The target is methenyltetrahydrofolate cyclohydrolase from Sporomusaceae, an enzyme of folate metabolism. The binder is a helical minibinder of 70 residues.

Target sequence: MLSSLTIGEYAAKLASEEAPPGGGSTAALTGVLAVGLAEMAVNYSLQTAKLVKNREFLAAKQAALARLHRELSVLIDRDASALTALLAAVDLAADTPAARQSQDAAIQRFLRQAAEVPLNTAHACLEAIKISKAVMDQMDEMVISDLMAGVLMGHAGVMSALLSTAINLNELEDEALVGSLKTQIHDIRRAADELKNTMEKQVYSRQTFTVMGEE

Starting binder sequence: RYERLRSIRPRLRASIRRMLEEGGVDVESGARATRAELEAIFRRFGQEPAFLEPFVDLALRILEEARAAS

Computed backbone of the complex, before any changes:
Amino acid sequence: MLSSLTIGEYAAKLASEEAPPGGGSTAALTGVLAVGLAEMAVNYSLQTAKLVKNREFLAAKQAALARLHRELSVLIDRDASALTALLAAVDLAADTPAARQSQDAAIQRFLRQAAEVPLNTAHACLEAIKISKAVMDQMDEMVISDLMAGVLMGHAGVMSALLSTAINLNELEDEALVGSLKTQIHDIRRAADELKNTMEKQVYSRQTFTVMGEE
Amino acid sequence: RYERLRSIRPRLRASIRRMLEEGGVDVESGARATRAELEAIFRRFGQEPAFLEPFVDLALRILEEARAAS
């Protein structure tokens, strides 16, 4: 399991001549780290929250982040599994017209999975950014940079996962599916960009971080 | 057709060879292994049941090719 490797082992394997891991599994790993940073910030803020309704709100977001943490951890290995099945189907010998038709049908089924798994990664990363936005006003100087680092990593997770979905589109025969995937890629990217840019402006307006601003 | 995917084949085959060797299967000699033995190895590396069949099929072919070459 890729998710069982040490950080060093994962990085070495990613840089090797082997696949997996690749961009899709790495996008999911980036998402796990993004969620971990958001969890760190929420956990700290729960210790310091004074109002009961704020603690209840943060506790609900902590639970949502814990679910995303588990989901993205699974997606590291699921992405790798979908990729290997697709590539294995492509590599099988097909000596007769009937075998080639059967192979092509299998390749199309695994292409759908190879496109949809990283799309789920992108959705999960986007949800982590939305949760970070929702809790942002309750973060003090101790943790706001960690929350924002998580948003930046979550955005990278969205964008890299969407690339893994997109790279399969030219090979998919199902035009309705391709159209749907293109729309979802555009919508997720737009939402992620808007949230990241809005949150950057908010964080960089804080006294400590004005050096990050454009002026 | 599928030229992008075919170009990645050597990377997958390299990964399968490493998994087999770490699982105690001698790839160079083309050791005989059952489908159940190969499934057990690949599950330890995190391959999900829904995606096992083509992976096991390819592993068996790699071992057969090695036997034929020896």

The site centres on a target helix that runs from polar R78, S81 and T84, through a hydrophobic stretch from A85 to V90, to acidic D91. It is flanked by the target's M1, a loop carrying E17 and E18, and a patch that includes D104, I167 and E171. All structures and outcomes here are computed, and no measurement has confirmed which way any mutation shifts binding. Each mutant is made from the best design so far and compared with it.

## Mutant 1: position 45

The mutation is F to Q at position 45, in the binder's second helix, where F45 makes a backbone-to-backbone hydrogen bond with target M1. The mutant ranks about level with the starting design and is not kept. Q45 makes the same bond, which probably explains why the ring can be exchanged for an amide.

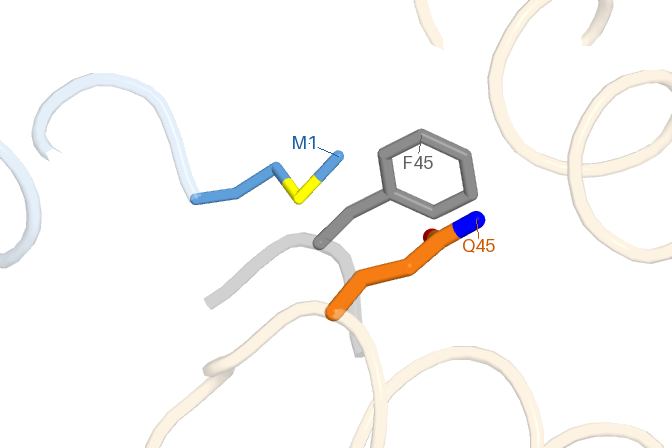
F to Q at position 45 beside target M1, with the old side chain gray, the new one orange and target residues blue. In every panel, a dashed line is a polar contact in that particular model; the text goes by what most predictions agree on, which may be fewer bonds.

## Mutant 2: position 14

A to N at position 14 changes a first-helix residue that only grazes target E18. This mutant scores above the starting design and becomes the best design so far. N14 hydrogen-bonds to the backbone of target E17, which a methyl group cannot do. That link likely accounts for the gain, although binder R11 loses its bond to the backbone of target E18.

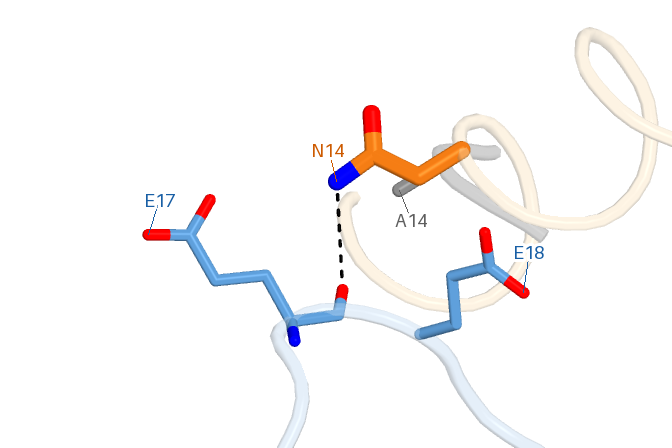
A to N at position 14, with target E17 and E18.

## Mutant 3: positions 14 and 58

N to H at position 14 comes with L to W at position 58. Binder N14 bonds to the backbone of target E17, while L58, in the third helix, rests against target A88, D91 and L92. The pair ranks far lower and is dropped. No reliable bound arrangement is predicted, so there are no new contacts to read. Tryptophan may be too bulky, or histidine may miss the backbone bond.

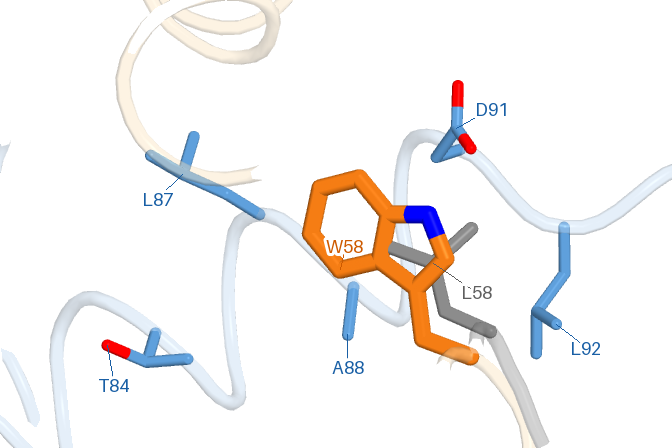
L to W at position 58, with target T84, L87, A88, D91 and L92.

## Mutant 4: position 4

R to L at position 4 replaces a first-helix arginine that lies against target I167, hydrogen-bonds to its backbone and to target N168, and forms a salt bridge with target E171. The mutant scores below the best design so far, so R4 stays. L4 still touches I167, but a hydrocarbon side chain makes none of the polar links, and their loss is the likely cost.

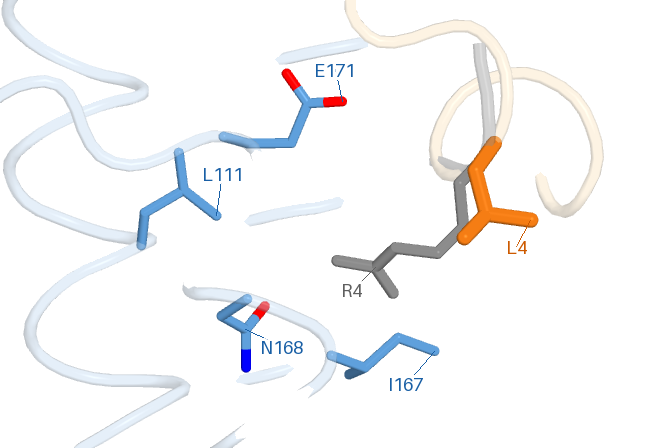
R to L at position 4, with target L111, I167, N168 and E171.

## Mutant 5: position 45

F to V at position 45 alters the residue whose backbone bonds to target M1. It ranks lower and is set aside. V45 retains that bond, but binder G46, P54 and D57 lose their respective contacts with target S81, A88 and L92. Since glutamine is tolerated here, the trouble may be valine's branching close to the backbone, which suits a helix poorly.

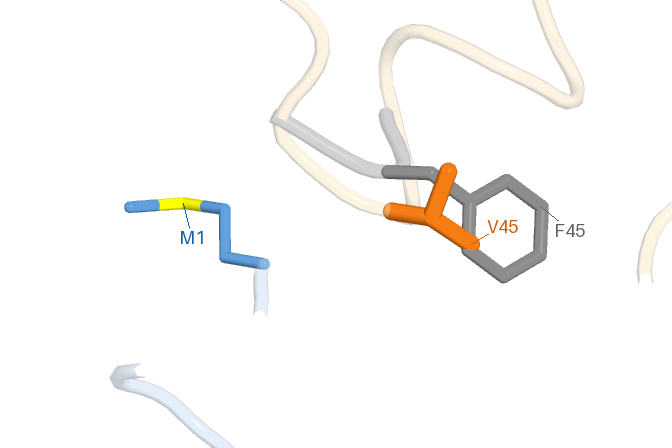
F to V at position 45, with target M1.

## Mutant 6: position 61

In the third helix, R to W at position 61 replaces a side chain that leans on target L92. The result scores below the best design so far and is not kept. W61 makes no lasting contact with the target. The flexible arginine can probably reach L92 in a way that the rigid ring cannot.

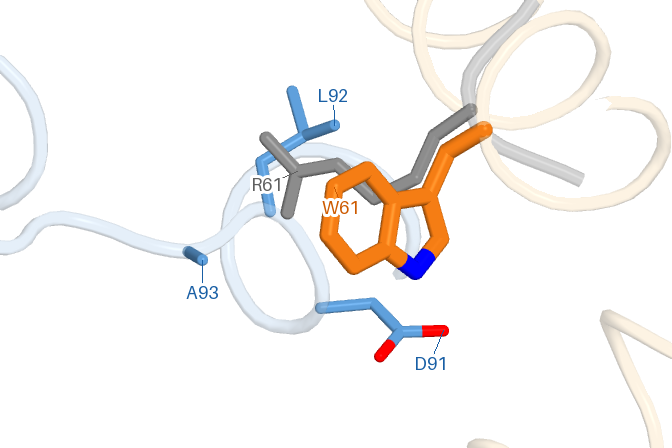
R to W at position 61, with target D91, L92 and A93.

## Mutant 7: positions 4 and 44

This mutant combines R to E at position 4 with R to P at position 44. Binder R4 engages target I167, N168 and E171, while R44, in the second helix, just brushes target M1. It ranks far lower and is discarded. The prediction settles on no dependable complex. Glutamate could be repelled by E171 and proline could disrupt the helix, but their shares cannot be separated.

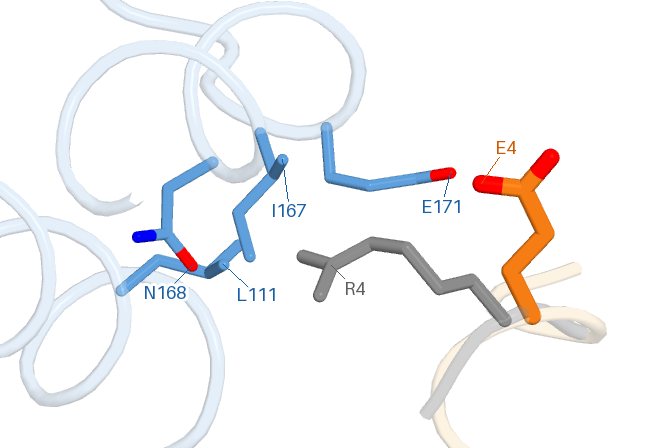
R to E at position 4, with target L111, I167, N168 and E171.

## Mutant 8: positions 1 and 14

R to H at position 1 is paired with N to S at position 14. At the binder's tip, R1 forms salt bridges with target D104 and E173, while N14 bonds to the backbone of target E17. The mutant scores far below the best design so far, and neither mutation is kept. Neither H1 nor S14 holds a steady target contact. Histidine is mostly uncharged and serine is probably too short to reach the loop, so either could contribute.

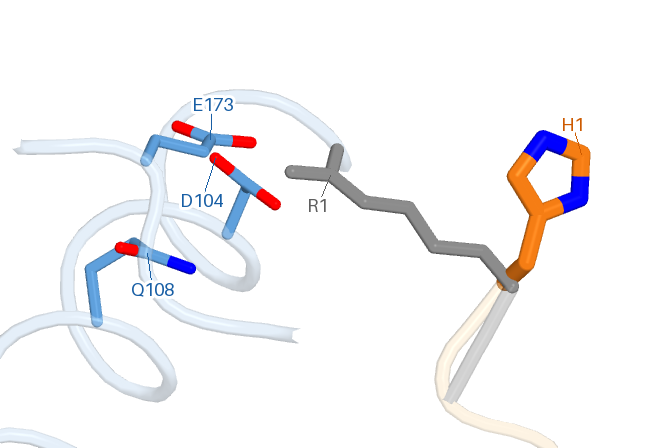
R to H at position 1, with target D104, Q108 and E173.

## Mutant 9: positions 4 and 8

The first helix receives R to F at position 4 and I to L at position 8. Binder R4 has polar links to target I167, N168 and E171, and I8 sits against target L87. The combination ranks lower and is not carried forward. L8 still meets L87, whereas F4 preserves only the packing against I167. This resembles leucine at position 4 and suggests the same cause, although position 8 may share in it.

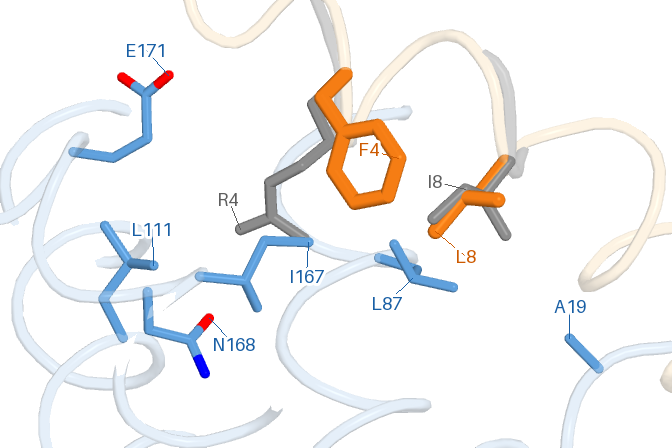
R to F at position 4 and I to L at position 8, with target L87, I167, N168 and E171.

## Mutant 10: positions 51 and 55

The third helix receives F to A at position 51 and F to I at position 55. Binder F51 lies across target S81, A82, A85, F110 and Q113, and F55 touches target T84. This mutant ranks far higher and becomes the best design so far.

A51 hardly reaches the target, while I55 contacts both T84 and A85. Binder Q47 gains a hydrogen bond to target S81 and contact with T84, though binder R6, F45 and G46 lose contacts. Smaller side chains may let the binder settle more comfortably against the target helix, but the gain belongs to the pair.

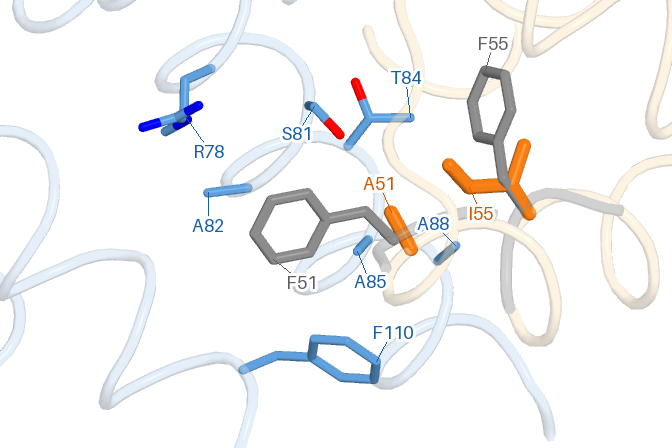
F to A at position 51 and F to I at position 55, with target S81, A82, T84, A85 and F110.

## Mutant 11: position 9

R to K at position 9 changes a first-helix residue that lies against target D91 and forms a salt bridge with it. The mutant scores below the best design so far, and R9 stays. K9 keeps the bridge and adds contact with target V90, so its own contacts do not explain the drop. Losses elsewhere, including the salt bridge from binder R11 to target E17, may play a part.

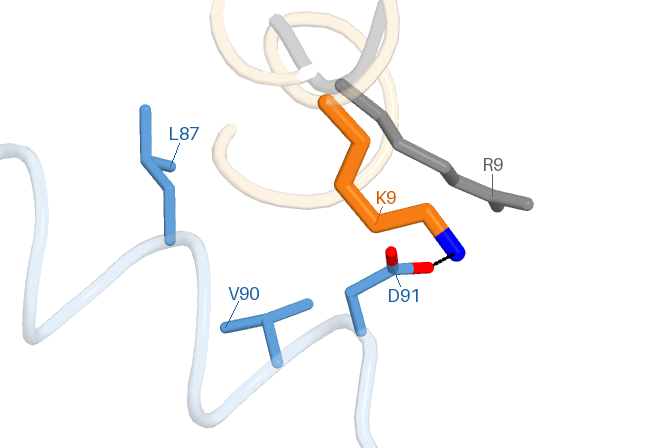
R to K at position 9, with target L87, V90 and D91.

## Mutant 12: position 2

Y to H at position 2 falls in the binder's opening loop, where Y2 hydrogen-bonds to target D104 and Q108 and rests on target I107 and E171. It ranks lower and is dropped. H2 still touches I107 and now hydrogen-bonds to E171, but the bonds to D104 and Q108 are gone. The smaller ring probably lacks the reach of tyrosine's hydroxyl.

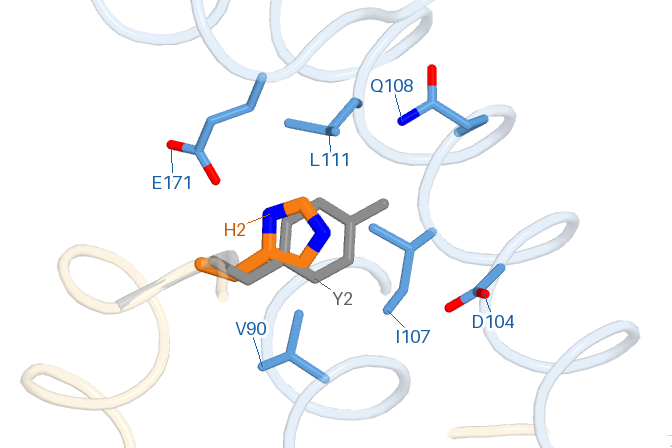
Y to H at position 2, with target D104, I107, Q108 and E171.

## Mutant 13: positions 4 and 47

R to F at position 4 is combined with Q to I at position 47. Binder R4 engages target I167, N168 and E171, while Q47, in the loop before the third helix, hydrogen-bonds to target S81 and touches target T84. The mutant scores about the same as the best design so far and is not kept.

Both new side chains keep the packing and lose the polar links, and binder R6 regains contact with target V90. Given the earlier results at position 4, I47 may offset a cost, or the altered third helix may make R4 less important.

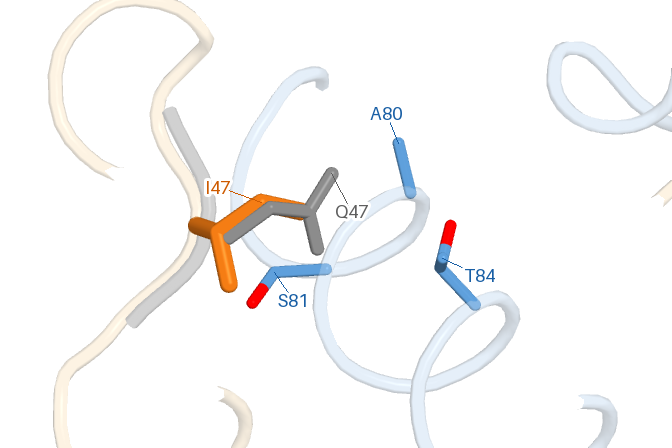
Q to I at position 47, with target A80, S81 and T84.

## Mutant 14: positions 8 and 45

I to Q at position 8 comes with F to A at position 45. Binder I8 sits against target L87, and F45 by now only skims target M1. The pair ranks higher and becomes the best design so far.

Q8 still contacts L87, A45 restores the backbone bond to M1, and binder R6 meets target V90, while binder R11 loses a bond to the backbone of target S16. Alanine may steady the second helix, and glutamine may suit a partly exposed spot, but neither is tested alone.

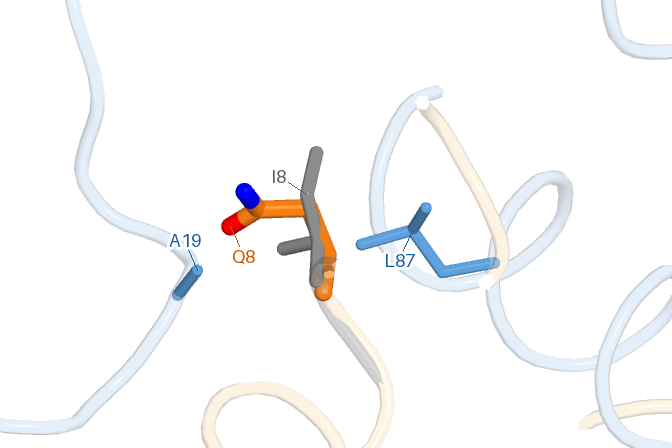
I to Q at position 8, with target A19 and L87.

## Mutant 15: positions 8 and 15

Q to L at position 8 and S to Y at position 15 both lie in the first helix. Binder Q8 touches target L87, and S15 sits at the fringe of target E18, A19 and P20. The ranking is essentially unchanged, so neither mutation is adopted. L8 keeps the L87 contact and Y15 spreads over target A19, P20 and T84. The added contact brings no predicted benefit, for reasons the structure leaves unclear.

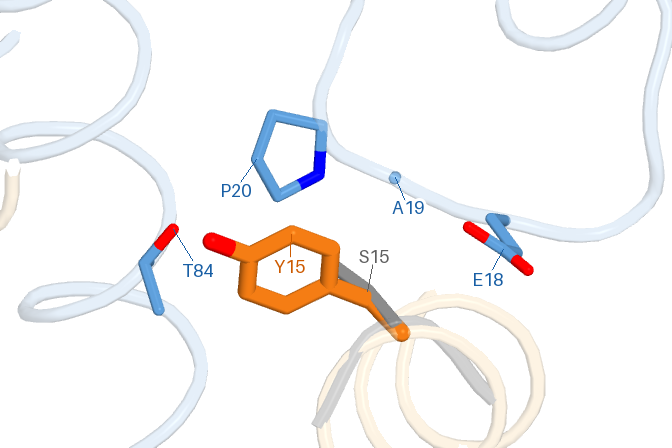
S to Y at position 15, with target E18, A19, P20 and T84.

## Mutant 16: position 13

R to N at position 13 replaces a first-helix arginine that forms a salt bridge with target D91. This mutant scores below the best design so far and is set aside. Short, neutral N13 finds no stable partner on the target. Binder R61 picks up a salt bridge to D91 while leaving target L92, which apparently does not make up for the loss.

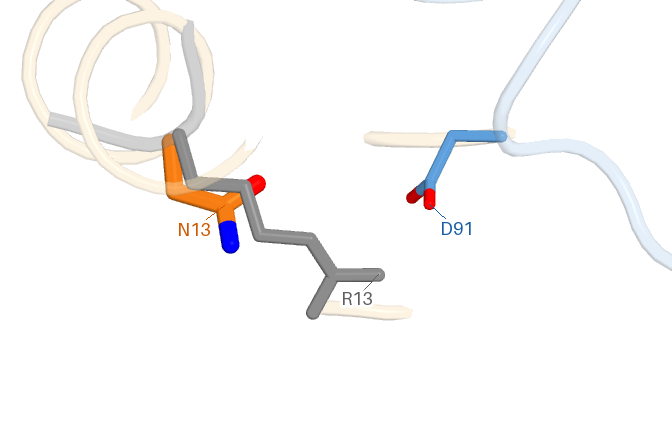
R to N at position 13, with target D91.

## Mutant 17: positions 4 and 48

R to N at position 4 is joined by E to Y at position 48. Binder R4 links to target I167, N168 and E171. E48, in a binder loop, forms a salt bridge with target R78 and lies against target S81, bonding to it through its own backbone. The mutant ranks far lower and is discarded.

N4 has no persistent target contact, and Y48 lies against target D77, R78 and S81 without either polar link. Losing charge pairs in two separate parts of the site is a plausible cause.

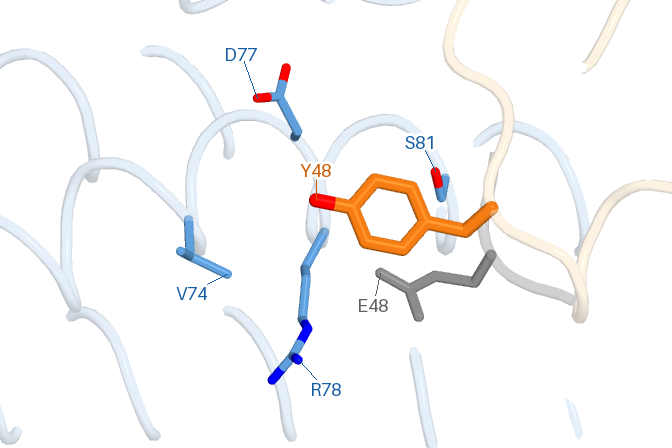
E to Y at position 48, with target V74, D77, R78 and S81.

## Mutant 18: position 1

R to N at position 1 changes the terminal residue that forms salt bridges with target D104 and E173. The mutant scores about level with the best design so far, and R1 is retained. N1 has no steady hold on the target, so bridges from this probably mobile tip seem to add little. That hints that serine at position 14 mattered in mutant 8, although both the background and the replacement at position 1 differ.

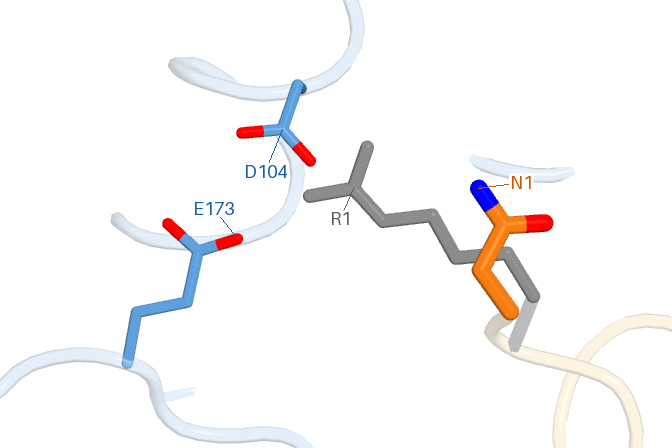
R to N at position 1, with target D104 and E173.

## The design and its interface

The best design overall is mutant 14: RYERLRSQRPRLRNSIRRMLEEGGVDVESGARATRAELEAIFRRAGQEPAALEPIVDLALRILEEARAAS

It carries I to Q at position 8, A to N at position 14, F to A at positions 45 and 51, and F to I at position 55. It ranks far higher than the starting design, and its interface is predicted with confidence.

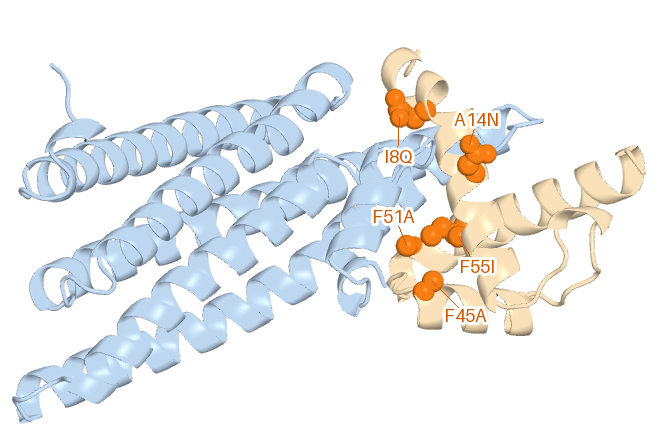
The whole final complex, with the target pale blue, the binder pale orange and the side chains that differ from the start as orange spheres.

The predictions favor a binder that covers the target's central helix with small or aliphatic side chains. Binder L5, L12, P54, I55 and L58 provide that surface, though L5, L12 and P54 are never varied. A51 with I55 is much preferred to two phenylalanines, and Q8 with A45 is also favored as a pair.

Around that surface, the predictions favor polar side chains with enough reach. These are arginines at positions 9 and 13 for target D91, tyrosine at position 2 for target D104 and Q108, and asparagine at position 14 for the backbone of target E17. Arginine at position 4 suits target I167, N168 and E171, although one double mutant holds level without it. Glutamate at position 48 probably helps opposite target R78, while position 1 can do without its charge.

The predictions disfavor valine at position 45, tryptophan at position 61 and even the conservative lysine at position 9. Proline at position 44 and tryptophan at position 58 are suspect, but appear only in double mutants. Overall, they favor keeping the polar links around the site and avoiding new aromatic bulk, since no mutant that introduces an aromatic ring ranks higher.